User: Here is an 83-residue minibinder modelled against the leucine-responsive regulatory protein from Alphaproteobacteria. How does it sit?

Target: MPVKEVANKVGLSTTPCWSRIQKLQELGIIKKKTAVLDPEKLGFTNRVFIFIKTNQHKKEWADLFKKYILKQKQVIGLYRISGTYDYLINVLAKDINDFDKFYQNLIENIEIFDVSSSFVMEVMKENTEIPIGDEL

Starting binder: ESLLARIMELVFEVLKEKGYRFLAEFTHKRDEDGDPIIEVSVAIFDPDGDSDEPIEVASVVLDLAGRSDDEIEAELREFLESL

Structure prediction before any mutation:
Amino acid sequence: MPVKEVANKVGLSTTPCWSRIQKLQELGIIKKKTAVLDPEKLGFTNRVFIFIKTNQHKKEWADLFKKYILKQKQVIGLYRISGTYDYLINVLAKDINDFDKFYQNLIENIEIFDVSSSFVMEVMKENTEIPIGDEL
Amino acid sequence: ESLLARIMELVFEVLKEKGYRFLAEFTHKRDEDGDPIIEVSVAIFDPDGDSDEPIEVASVVLDLAGRSDDEIEAELREFLESL
């Protein structure tokens, strides 16, 4: 049975990826313990949250922005948010110069009204697994 | 090296040398007259505390128009040394 067929059979069709992993663990197909990658051991030492405020509210801009951001290998998260800013981008960079290259390319390719970058100075908790299903 | 990179490096260099546990935000925007600015915001935390609240929050607005990178960097250093 293909992996996709097994996932569909256990009710993972529209569920987030983490729910599919949990179901596979419950079926004994994979182990429950999942390794969390340490970005610092992979050469990324700076975690940056970039808040984007746009004055462009057309679908065309949003589609281009999303398409551009999703192509960037350094981006590990892209979120549309409420409040003062419109989008949040989670970026990994090797160092400040590497981040600056990302930033300069961003502002050269996407029309942005305000950009705020917040550097993570300490990771106090980070988990790529989301508790779902029976454990909620 | 861009001005933003020099600004970020200076912030991290000075605050790390002071031994602070901190967050830094760098906001590139325009002021009321449309001139480009970079706002640097710093939150400093108790190195031994468990609180999520900073013990100090401070910011400086660096006006970029008509100024050399060295002038901007000197203003930033003065701000950081005051923390």

Advisor: All structures and outcomes here are computed predictions, with no experiment behind them. The binder's first strand pairs with the target strand running from F113 to F119, through backbone hydrogen bonds from A24, F26 and H28. Its first helix lays L4, A5, M8, E9 and F12 against the target's I96, F99, D100, Y103, F119 and M121. Residue numbers above 83 always belong to the target here. Each step is compared with the reference, the best design so far.

User: The first step is L4F, in the helix, where leucine rests on the target's Y103. Does it leave predicted affinity intact?

Advisor: Predicted affinity actually rises sharply, and this becomes the reference. F4 touches both F99 and Y103, and binder M8 gains contact with D100. The larger ring probably fills the space beside the two target aromatics better than leucine.

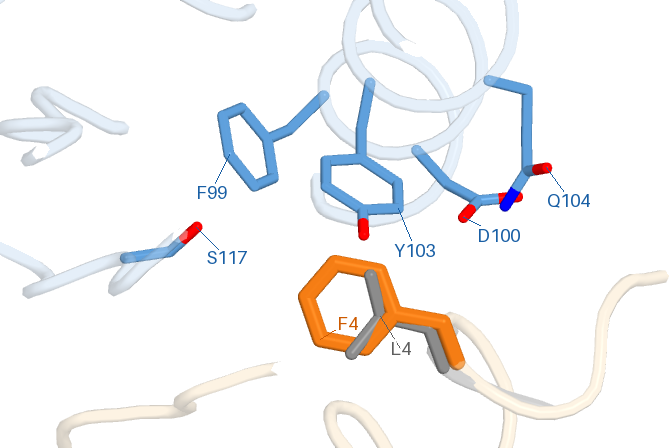
L4F near target F99, D100, Y103, Q104 and S117, with the old side chain gray, the new one orange and target residues blue. The close-ups each come from a single predicted structure, whose polar contacts are dashed; the text follows the consensus of the predictions, so the two can differ.

User: Take A5M/H28L. A5 lies against D100, while H28 packs against and hydrogen-bonds to Y103 and pairs with the V115 backbone. If built, would this beat the reference?

Advisor: Probably not; it is predicted to fall far short, with no reliable binding arrangement. Leucine cannot make histidine's side-chain hydrogen bond, though either mutation could be responsible.

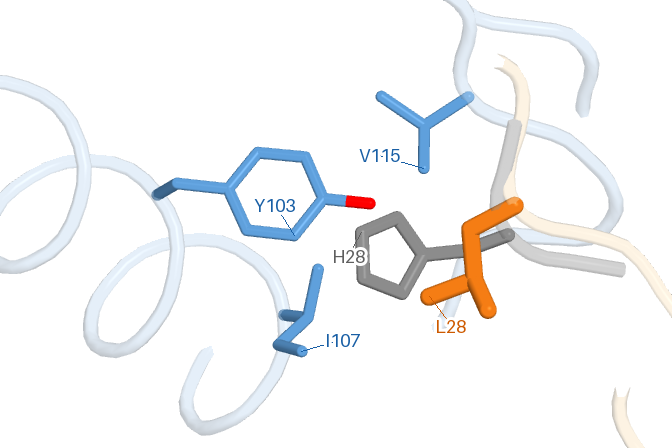
H28L near target Y103, I107 and V115.

User: How would binding shift with F26D/K29R? In the strand, F26 pairs with the S117 backbone and leans on F119, and K29 touches D114.

Advisor: It would likely weaken greatly, and no placement is trustworthy. Arginine keeps the positive charge, whereas aspartate puts a charge beside the hydrophobic F119, making F26D the likelier cause.

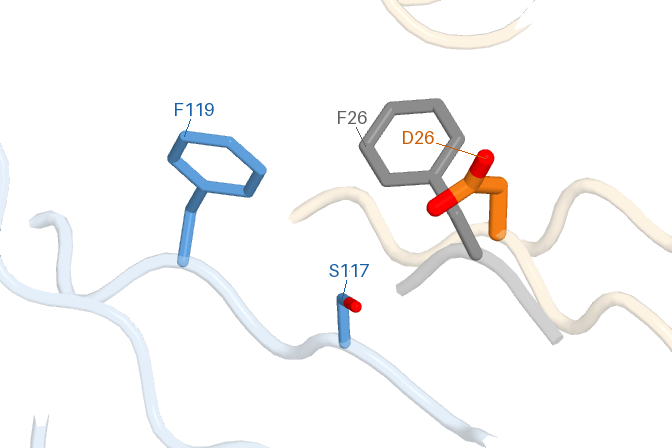
F26D, laid onto the earlier design's pose, near target S117 and F119.

User: What does F4L/F12V do to affinity? These helix rings cover F99 and Y103 from position 4, and I96, F119 and M121 from position 12.

Advisor: It lowers predicted affinity steeply and leaves the docking uncertain. F4L undoes the earlier gain. The starting design had an interface with L4, however, so valine is probably also too short to replace F12.

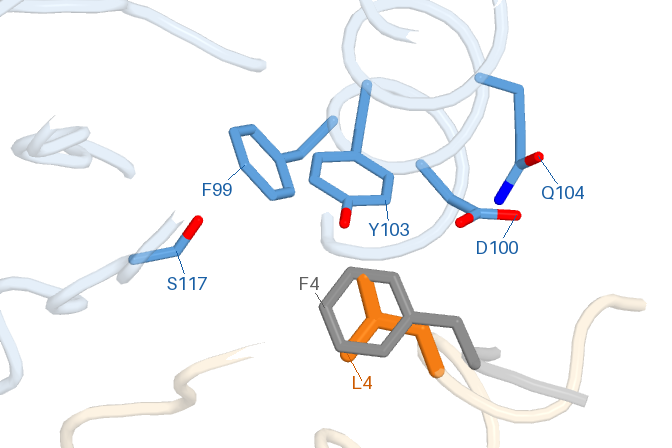
F4L near target F99, D100, Y103, Q104 and S117.

User: Consider M8Q/A24G. M8 nestles among I96, F99, D100 and F119, and A24 pairs with the F119 backbone. Is predicted binding better, worse or the same?

Advisor: Much worse, without a dependable model of the complex. Glutamine brings a polar amide into a mostly oily patch, and glycine may loosen the strand. Their effects cannot be separated.

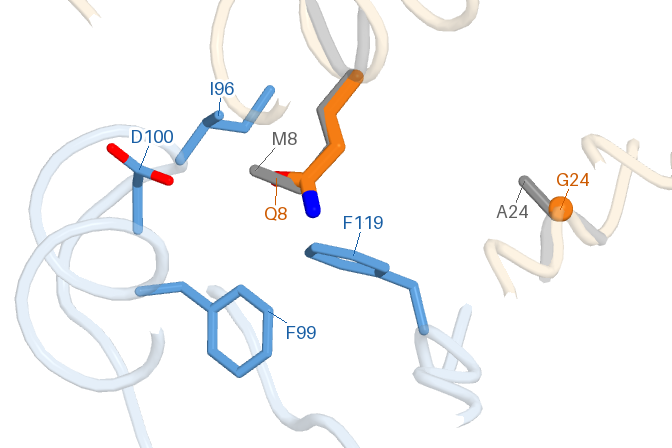
M8Q and A24G, laid onto the earlier design's pose, near target I96, F99, D100 and F119.

User: With S2T/A24P, does the binder become less sticky? S2, just before the helix, hydrogen-bonds to D100, and A24 has that backbone bond to F119.

Advisor: No, it is predicted to be stickier, and it becomes the reference. T2 keeps the bond and adds packing against D100 and Q104. P24 rests on M121 without the F119 bond, and binder E25 loses its bond to S118. The added packing may outweigh those losses, but neither mutation earns the credit alone.

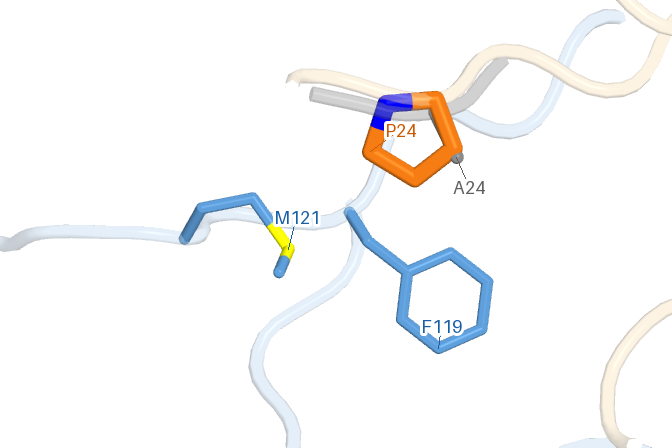
A24P near target F119 and M121.

User: Does A5L, replacing the small helix residue against D100, leave affinity intact?

Advisor: Yes, predicted affinity is about the same, and the reference stays. L5 reaches I96 and N97 as well as D100, but binder E9 loses a hydrogen bond it makes to N97 in the reference. The gain and loss may cancel.

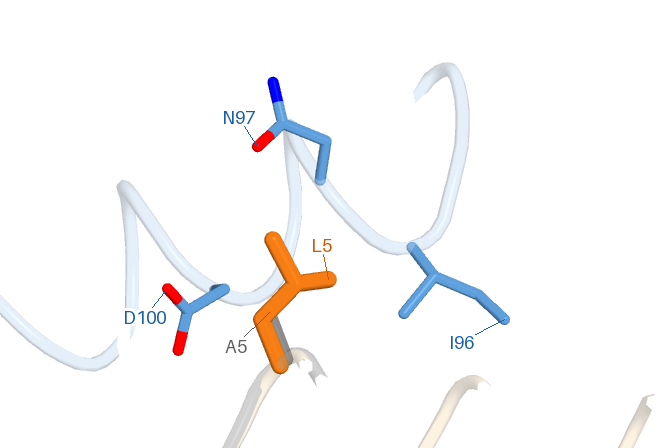
A5L near target I96, N97 and D100.

User: Suppose E1L/L23V were built. E1, at the chain's tip, only grazes N97, and L23 in the strand lies on M121. Would it outdo the reference?

Advisor: Probably not; predicted binding is weaker. L1 still only grazes N97, V23 nearly loses M121, and the E9 bond to N97 goes. Valine's shorter reach is a plausible cause, though it is not tested alone.

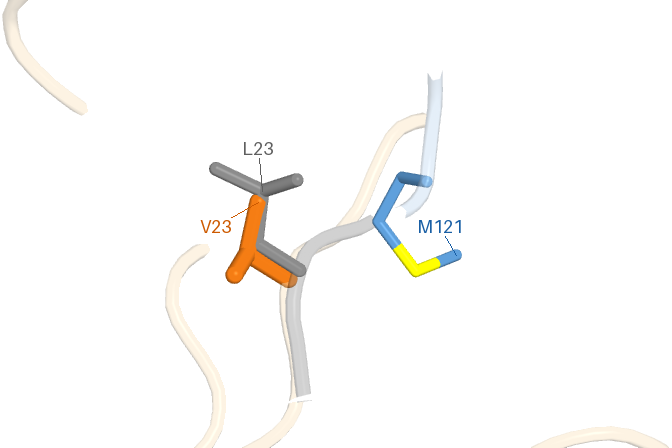
L23V near target M121.

User: How would binding shift with A5M/L23E, changing the residues that touch D100 and M121, respectively?

Advisor: It would likely weaken. M5 touches N97 and D100, and E23 still meets M121, but binder E9 loses I96 and N97, and F12 loses M121. Methionine may nudge the helix, or glutamate may suit the nonpolar M121 poorly. Bulk alone seems an incomplete explanation, since L5 is tolerated.

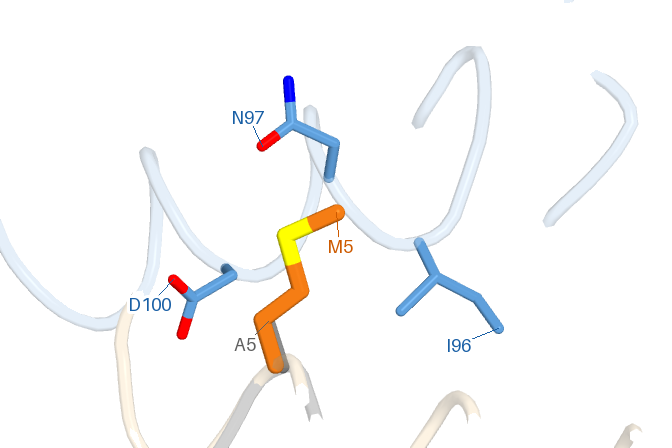
A5M near target I96, N97 and D100.

User: What does E1W/F26M do to affinity? E1 hardly meets N97, while F26 pairs with S117 and packs against F119.

Advisor: Predicted affinity falls heavily, and no convincing complex emerges. Both variants lacking F26 fare this way, suggesting that F119 favors a ring over even a hydrophobic chain, although each carries a second mutation.

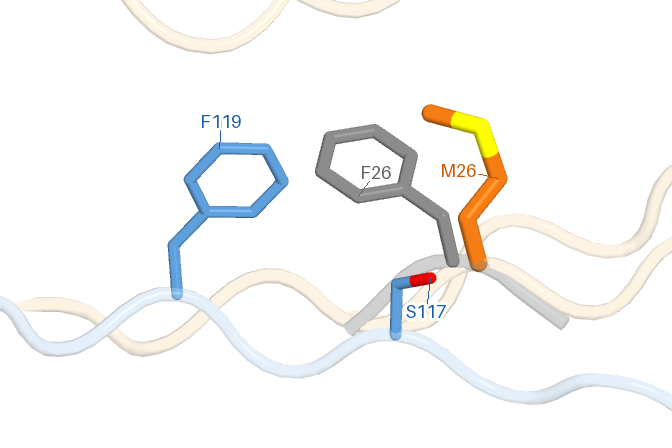
F26M near target S117 and F119.

User: Next is P24A/E25T. P24 sits on M121, and E25 now hydrogen-bonds to S116. Is that expected to bind better, worse or the same?

Advisor: About the same, so the reference holds. A24 regains the backbone bond to F119 but gives up M121, while T25 touches and hydrogen-bonds to S118 in place of S116. These look like even trades.

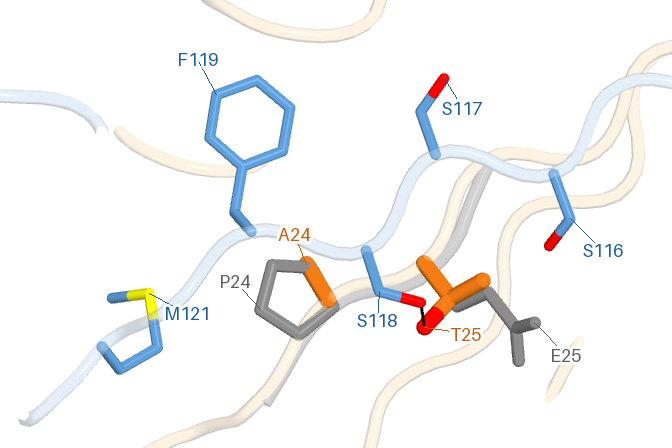
P24A and E25T near target S116, S117, S118, F119 and M121.

User: With P24A/T27K, is the binder less sticky? P24 contacts M121, and T27, further along the strand, contacts S116.

Advisor: Yes, it is predicted to be less sticky. A24 again bonds to F119, and K27 still touches S116, so the contacts explain little. Threonine's preference for strands may matter, or T25 may have offset a cost of P24A in the previous step.

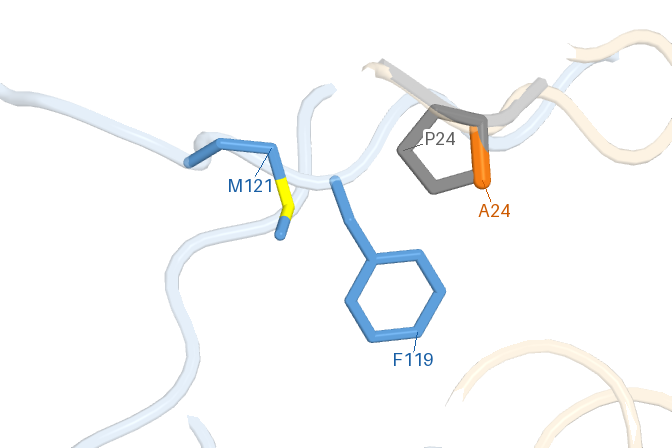
P24A near target F119 and M121.

User: Does F22L leave affinity intact? That strand residue packs against M121.

Advisor: No, predicted affinity drops sharply. L22 scarcely reaches M121. This mutation comes alone, so the loss belongs to position 22. Methionine packs well against aromatic rings, and leucine probably cannot supply the same reach and flat surface.

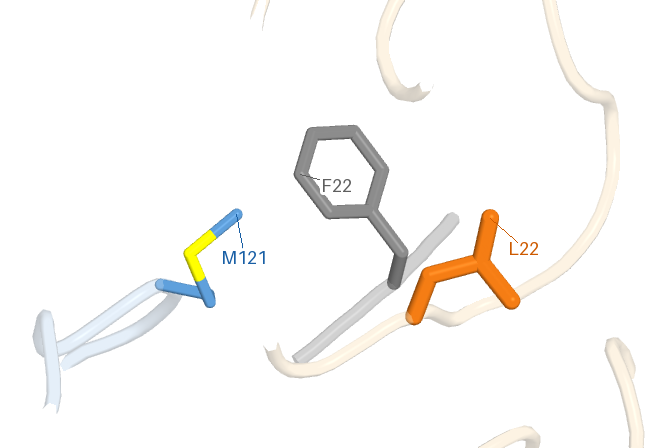
F22L near target M121.

User: Would T2V/A5S, if built, beat the reference? T2 hydrogen-bonds to D100 and packs against it and Q104, and A5 also touches D100.

Advisor: Probably not; it is predicted to trail by a wide margin. V2 only brushes D100. S5 gains hydrogen bonds to N97 and D100, yet binder F4 loses F99 and E9 loses N97. Valine has threonine's shape without its hydroxyl, so that group may help seat the helix, though serine could also disturb it.

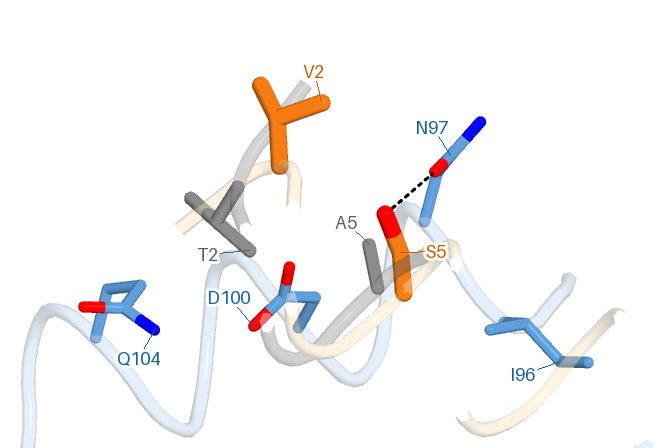
A5S and T2V near target I96, N97, D100 and Q104.

User: How would binding shift with H28F/K29H? H28 engages the Y103 side chain and V115 backbone, and K29 lies against D114.

Advisor: It would likely weaken a great deal. F28 keeps the backbone bond but loses Y103, H29 merely skims F113 and D114, and binder F4 loses F99. Removing histidine's hydrogen bond or lysine's charge beside an aspartate could each contribute.

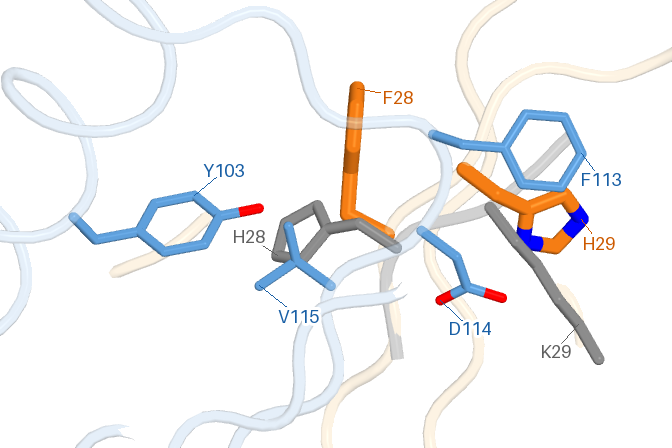
H28F and K29H near target Y103, F113, D114 and V115.

User: What does E9M/E25T do to affinity? E9 in the helix touches I96 and hydrogen-bonds to N97, and E25 in the strand bonds to S116.

Advisor: It raises predicted affinity, making this the reference. M9 keeps I96 without the N97 bond, T25 bonds to S118, and P24 gains packing and a backbone bond with F119. Methionine plausibly suits the nonpolar I96, and threonine may settle the strand, but neither is tested alone.

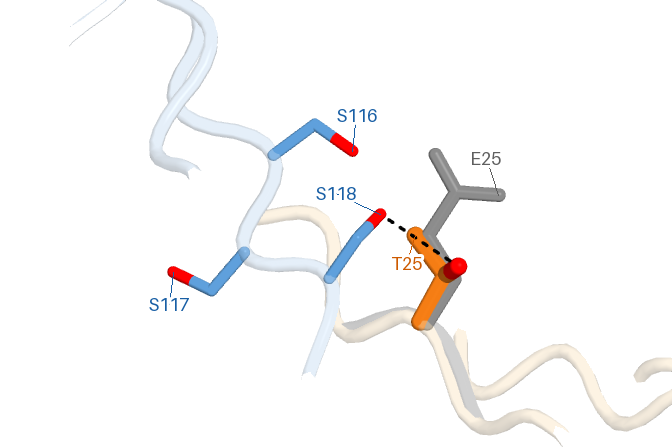
E25T near target S116, S117 and S118.

User: Take A5G/H28K. A5 touches D100, and H28 packs against Y103 and bonds to both it and V115. Is predicted binding better, worse or the same?

Advisor: Far worse. G5 has almost no contact with I96 or D100, and binder F4 loses F99. K28 keeps the Y103 packing and V115 pairing but lacks the Y103 hydrogen bond. That loss may matter, as may glycine's tendency to destabilize helices.

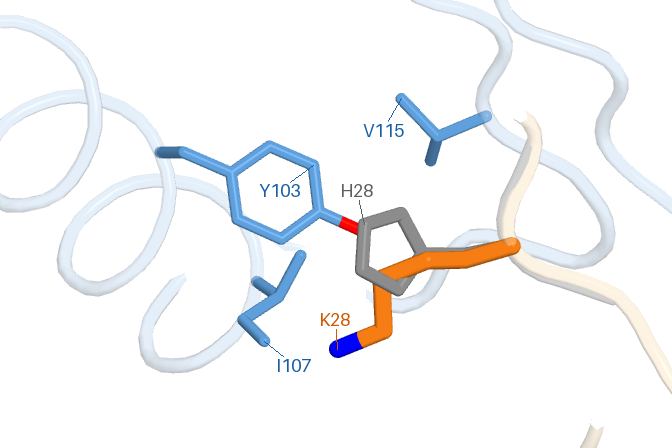
H28K near target Y103, I107 and V115.

User: Which design comes out best, and what does this target want?

Advisor: The best carries S2T/L4F/E9M/A24P/E25T. It has a confidently modelled interface and is predicted to bind far better than the start.

Final binder: ETLFARIMMLVFEVLKEKGYRFLPTFTHKRDEDGDPIIEVSVAIFDPDGDSDEPIEVASVVLDLAGRSDDEIEAELREFLESL

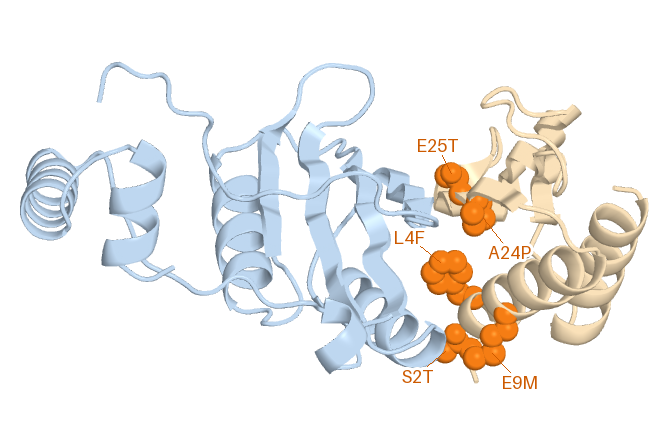
The final complex, with the target pale blue, the binder pale orange and side chains that differ from the start as orange spheres.

The predictions favor a binder that pairs a strand with the target's V115, S117 and F119 and covers the neighboring hydrophobic surface. The clearest preferences, each shown by a single mutation, are for phenylalanine over leucine at binder position 4, against F99 and Y103, and at position 22, against M121.

Paired mutations give less certain support to hydrophobic M8, M9, F12, L23 and F26 over I96, F99, F119 and M121. Around that core, the predictions favor a hydroxyl at position 2 for D100, threonines at 25 and 27 facing S118 and S116, histidine at 28 for Y103, and lysine at 29 beside D114. Position 5 accepts alanine or leucine, and position 24 can hold proline or, alongside T25, alanine.

They argue against shrinking the aromatic residues, putting polar or charged groups on the hydrophobic patch, introducing glycine into the helix or strand, and replacing H28. Extra contacts alone, as with L5, do not guarantee stronger predicted binding.